The target is the acetyltransferase PA3944 from Pseudomonas aeruginosa.

Target sequence: MNANLPPSAISELHGPRLLLRAWRDSDREAFAEMCADPQVMEFFPSVLDRAQSDALVDRVQAHFAERGYGPWALELPGEAAFIGFTGLFDVTMDVHFAPTVEIGWRLAPAYWGRGLAREAAETALDFAFERLRLPEVVAFTTPPNRRSWGLMERLGMRRDPAEDFDHPLLAADHPMRRHILYRVDAARWAER

Starting nanobody, numbered sequentially along the chain: EVQLVESGGGVVQPGGSLRLSCAASGFTFRVASFYWYRQAAGIERELIAAITSGGSTKYVDSVKGRFTISRDNSENTMYLQMNSLRAEDTGLYYCARKVKSFDFFLGLEKKYDSWGQGTLVTVSS

Here is the predicted structure of the unmutated complex.
Amino acid sequence: MNANLPPSAISELHGPRLLLRAWRDSDREAFAEMCADPQVMEFFPSVLDRAQSDALVDRVQAHFAERGYGPWALELPGEAAFIGFTGLFDVTMDVHFAPTVEIGWRLAPAYWGRGLAREAAETALDFAFERLRLPEVVAFTTPPNRRSWGLMERLGMRRDPAEDFDHPLLAADHPMRRHILYRVDAARWAER
Amino acid sequence: EVQLVESGGGVVQPGGSLRLSCAASGFTFRVASFYWYRQAAGIERELIAAITSGGSTKYVDSVKGRFTISRDNSENTMYLQMNSLRAEDTGLYYCARKVKSFDFFLGLEKKYDSWGQGTLVTVSS
């Protein structure tokens, strides 16, 4: 399904406190600091250097241009211009549940524990089901990442352990290769 | 193991038709993009047709309007319908999978290229 928007239009989404917006060049420095922070990147294969984090921003912008949605930059008006990202990305990897759309999030540590990731995720999921009319959204992470899968559960997403998988882009012996999968469909999201 | 197996080649007169098949196994078919290449004797392989996972197609000018690439995700098979064949269409026809796999949240990327053994098409007058 091709949910295209005009090339110059990216939906801004509003939560009670958050603005989910297009990325700006001014976000790149703060994003690079997050990607270089071992606390933020604890459950990811490695921290990233500036070239790597800039490449991710380029991929986000390409995804928005092609699909009309992506991981939005998070702004907290009146407090912080950039605190992280939340949003949607197409899953086309060689996994049993592709093709589909995943949701993910990552916030700078100063903004943890305030319900902001949940607010952003709920805002993005409302867009996914109400505007894009997706039948389902998935999320996946590693078992030790309790903060992340705890949020998936609070959002009403469900896990079936039979669907656990090995991430195809990590080596067979990589300690983070095993992932757990959560799903939420449109009907369940509507009933929350 | 990834396997791509072509079939349907043969000898045909100019103006004739052939349908090539590429049966795939060892990977998730529905997320892959597929390509047909051909190789005439003494010449490098040339891309002739491509189809994305979403079904969008592209063709080189020399086959446009005569060849149709298609896919059947339920049978894990890609096809090339070749009509109005010409002597210059003679060659070995290969199917290929070229996949660029990416995970934004982990920042990981990997490319996969896989090729079949080819099926011979001979157009003789």

All structures here, and all verdicts on whether a mutation strengthens, weakens or preserves binding, are computed rather than measured.

The first step pairs T28I in CDR1 with F102I in CDR3 and is predicted to be neutral. Ile28 keeps a backbone hydrogen bond to the target's Asp94, trading threonine's side-chain bond for packing against Asp94 and Val95. Ile102 still meets target Arg59 and Phe89 but no longer reaches Leu56. The starting design remains the parent.

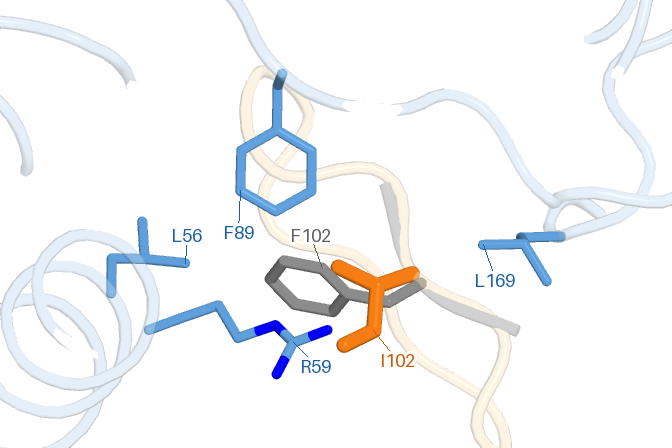
F102I, with the old side chain in gray, the new in orange, and target Leu56, Arg59, Phe89 and Leu169 in blue. Each close-up shows one of several predicted models, with close polar atoms joined by dashes; the text goes by what most predictions agree on, which may be fewer bonds.

V99L, alone in CDR3, is predicted to be beneficial and gives a new parent. Valine has no stable contact, while the longer leucine grazes target Thr92 and Asp94. The binder's Ser101 also settles against target Met93 and Leu169, so the benefit may come through the loop's positioning.

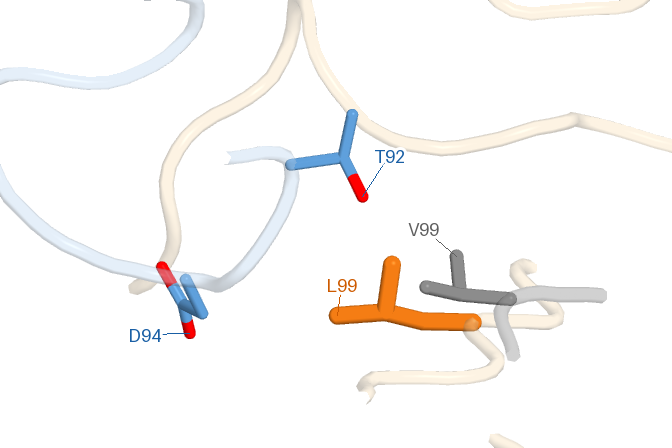
V99L beside target Thr92 and Asp94.

Combining T28I with G54R in CDR2 and S101A in CDR3 has a neutral predicted effect, and the parent stays. Ile28 again rests on target Asp94 and Val95. Arg54 adds a salt bridge to target Asp90 but lies against the similarly charged Arg67, while Ala101 keeps target Met93 and loses Leu169. These gains and costs may cancel.

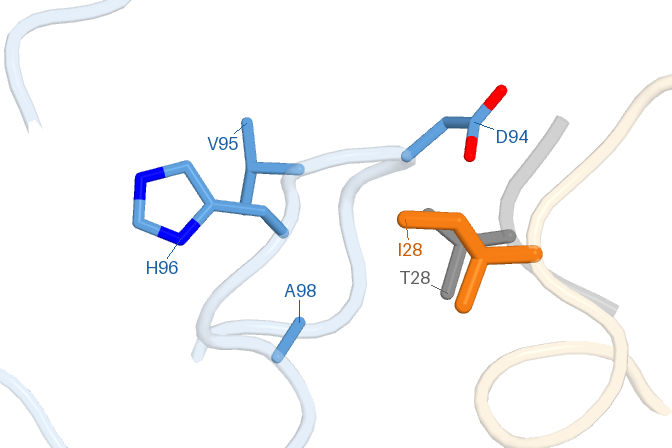
T28I with target Asp94, Val95, His96 and Ala98.

The CDR3 pair S101F and F105R is predicted to be deleterious. Phe101 adds contact with target Asp94. Arg105 leaves target Phe85, Glu102 and Gly104 for Phe44 and Phe140, hydrogen bonding to His179 and the Phe140 backbone. The new bonds apparently fail to repay the lost aromatic packing and a loosened CDR1, though either mutation could be responsible.

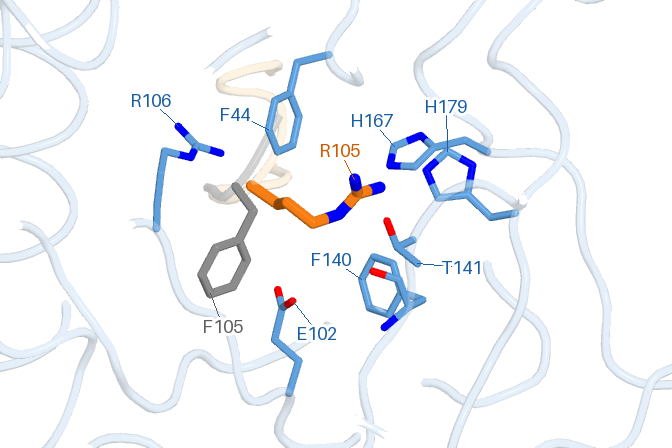
F105R among target Phe44, Arg106, Phe140 and His179.

T28I with F105L is predicted to be deleterious. Leu105 holds target Phe85 and the backbone hydrogen bond to Arg106, but loses Glu102 and Gly104. CDR1 shifts more: Ile28 leaves target Asp94 for Asp90, Thr92 and Pro99, and the binder's Arg30 and Val31 let go of target Ala98. That displacement may be the cost.

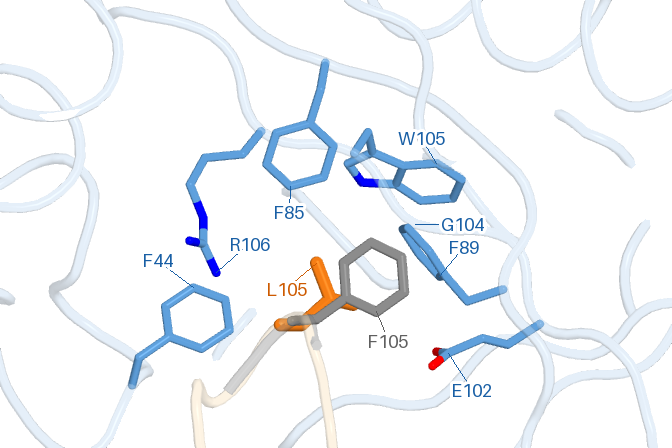
F105L near target Phe85, Glu102, Gly104 and Arg106.

Next come R30L and V31Y in CDR1 with F102Q, together predicted to be deleterious. Leu30 cannot make arginine's hydrogen bonds to the backbone of target His96 and Ala98, and Tyr31 exchanges target Ala98 for Thr92. Gln102 hydrogen bonds to target Arg59 but gives up Leu56. The binder's Thr28 also loses its bonds to target Asp94, and new hydrogen bonds from CDR2 seem insufficient compensation.

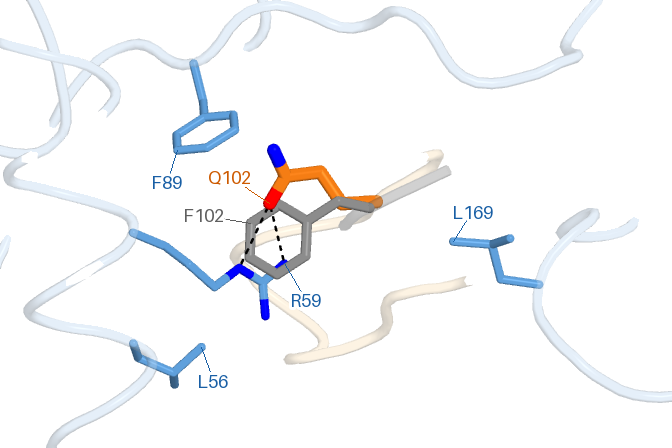
F102Q with target Leu56, Arg59 and Phe89.

K58N in CDR2, with K100R and D103S in CDR3, is predicted to be neutral and is not kept. Position 58 has no lasting contact either way, and Arg100 approaches the target's positive Arg59. Ser103 gives up aspartate's hydrogen bond to target His167 but also removes a negative charge near target Glu102, plausibly an even trade.

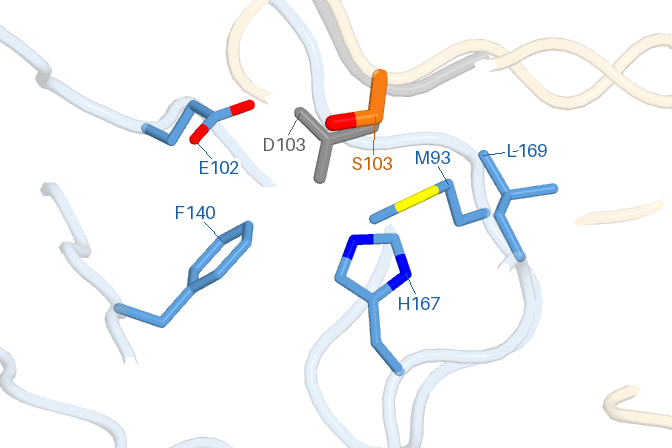
D103S beside target Met93, Glu102, His167 and Leu169.

A step combining F104Y, G107V and K110S in CDR3 is predicted to be strongly deleterious. The complex cannot be modelled reliably, so the new contacts are unknown. In the parent, Phe104 sits among target Leu56, Val60, Pro71, Phe85 and Phe89, a greasy pocket where tyrosine's hydroxyl could be unwelcome. Replacing the flexible Gly107, or losing Lys110's contact with target Leu169, could also matter.

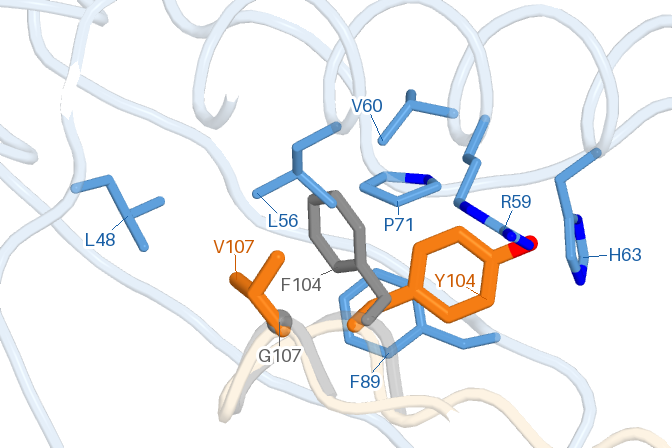
F104Y and G107V with target Leu56, Val60, Pro71 and Phe89.

F102V and Y112L, both in CDR3, come out as deleterious in the prediction. The short Val102 misses target Leu56, and Leu112 lacks tyrosine's hydrogen bond to the backbone of target Pro168. The binder's Phe105 gains packing, but CDR1 loses contacts with target Ala98 and Pro99.

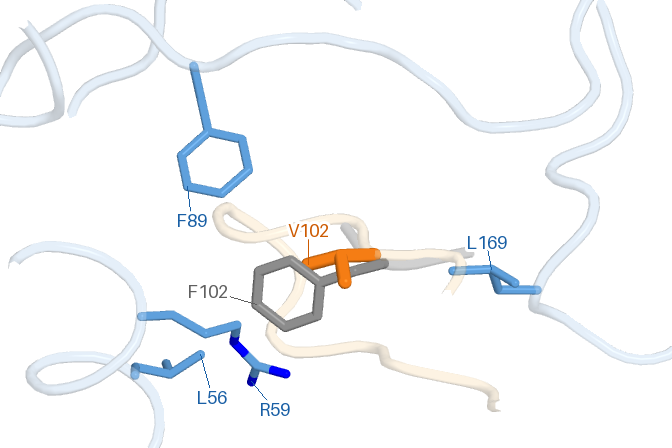
F102V near target Leu56, Arg59 and Phe89.

R30G with F105L is predicted to be beneficial, and both enter the parent. Gly30 only brushes target Pro99, giving up arginine's hydrogen bonds. Leu105 lies against target Phe85 and Phe89 and keeps the backbone bond to Arg106. The binder's Leu106 gains target Leu170, while its Phe102 loses target Phe89. These contacts do not readily explain the gain. Since F105L fares poorly alongside T28I, the accompanying CDR1 mutation appears to matter.

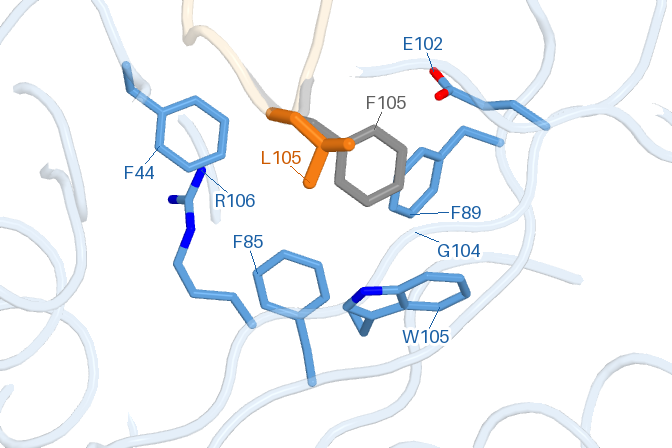
F105L with target Phe85, Phe89, Gly104 and Arg106.

T28I and G54R return as a pair, with a beneficial predicted effect, and are carried forward. Ile28 swaps threonine's side-chain hydrogen bonds for packing on target Asp94 and Val95 while retaining its backbone bond. Arg54 reaches target Arg67, where glycine made no contact, and packs there despite the like charge. Both appear in an earlier neutral step, but that one has a different parent and includes S101A.

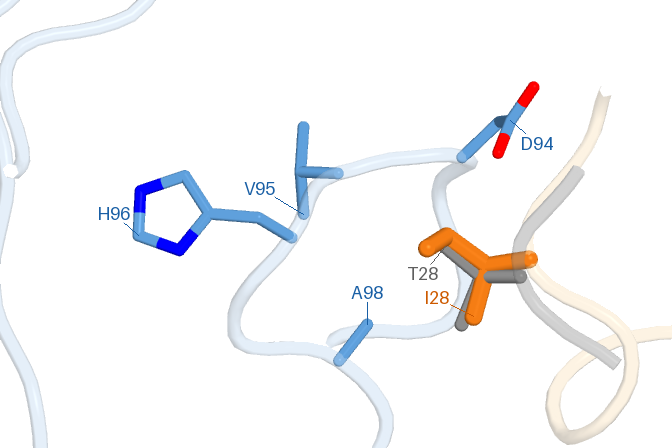
T28I beside target Asp94, Val95 and His96.

F102D, L105M and L108V, all in CDR3, are together predicted to be strongly deleterious. Asp102 forms a salt bridge with target Arg59 but loses Leu56, and the binder's Glu109 loses its own bridge to that arginine. Met105 touches more of the target, including Phe44 and Phe89, whereas Val108 no longer reaches target Leu170. Lost hydrophobic packing at 102 and 108 is a plausible cause.

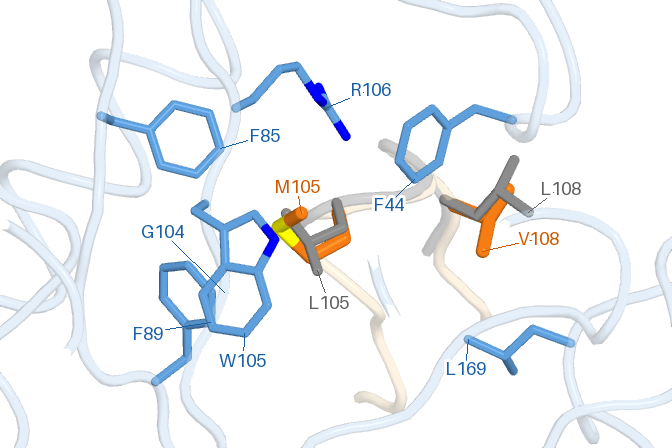
L105M and L108V with target Phe44, Phe85, Phe89 and Leu169.

K58D, S101A and the CDR3 mutation K111E make a step that is predicted to be beneficial, and all join the parent. Ala101 keeps target Met93 and drops Leu169, while positions 58 and 111 have no stable target contact before or after. The contacts leave this gain unexplained, although replacing two lysines with acids makes the binder more negative and might act at longer range.

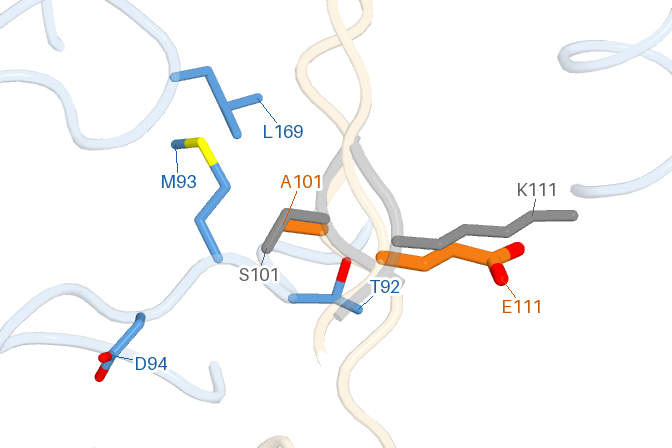
S101A and K111E with target Met93, Asp94 and Leu169.

For V31L with F104R, the predicted effect is strongly deleterious, and no reliable bound arrangement emerges. The parent's Val31 rests on target Thr92, Ala98 and Pro99, where leucine may crowd. Arg104 would put a charge into the hydrophobic pocket, the likelier problem, though the two are not tested apart.

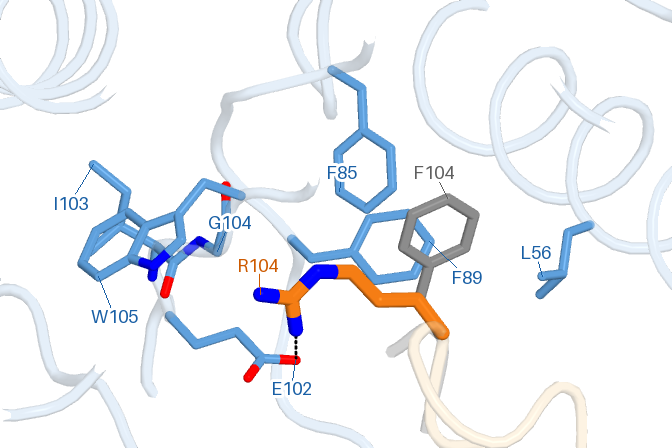
F104R among target Leu56, Phe85 and Phe89.

I28T and S33D in CDR1, with T52D in CDR2, are predicted to be neutral, so the parent stands. Thr28 recovers its side-chain hydrogen bonds to target Asp94 and Val95 in place of isoleucine's broader packing. Neither new aspartate engages the target steadily, and the binder's Arg54 shifts its packing from target Arg67 to Glu66.

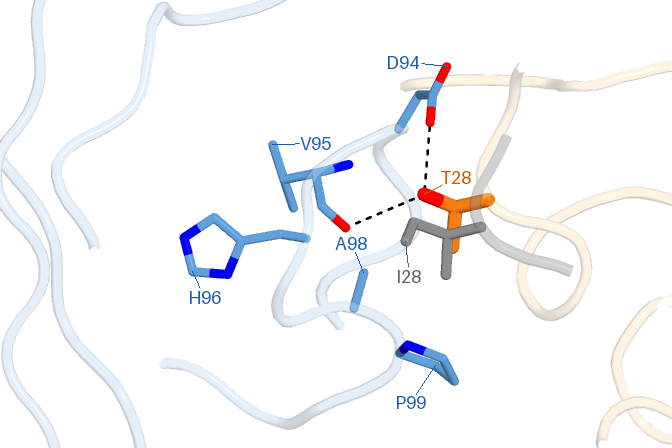
I28T near target Asp94, Val95 and His96.

The best design carries T28I, R30G, G54R, K58D, V99L, S101A, F105L and K111E. It is predicted to be far better than the start, with moderate confidence in the modelled interface.

Final sequence: EVQLVESGGGVVQPGGSLRLSCAASGFIFGVASFYWYRQAAGIERELIAAITSRGSTDYVDSVKGRFTISRDNSENTMYLQMNSLRAEDTGLYYCARKLKAFDFLLGLEKEYDSWGQGTLVTVSS

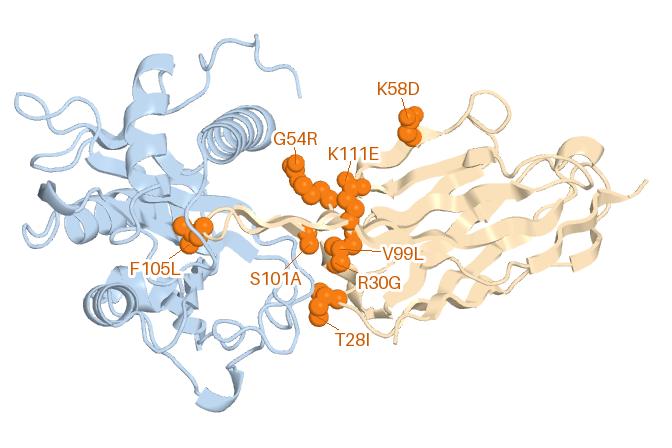
The final complex, with the target in pale blue, the binder in pale orange and the side chains that differ from the start as orange spheres.

The predictions favor a binder built around a hydrophobic CDR3. Phe104 fills the target pocket around Val60, Pro71 and Phe85, and Phe102 spans target Leu56, Arg59 and Phe89. Position 105 suits leucine or phenylalanine, with a backbone bond to target Arg106, while Leu106 and Leu108 cover target Phe44, Pro45, Leu169 and Leu170. Polar support comes from Asp103 to target His167, Glu109 to target Arg59, and Arg54 to target Glu66. In CDR1, either isoleucine or threonine serves at 28 when its backbone holds target Asp94, with a compact valine at 31. The changes to avoid, judging from combined mutations, are replacing Phe104, putting polar or charged side chains at 102 or 105, and pulling CDR1 off the target's loop from Asp94 to Pro99.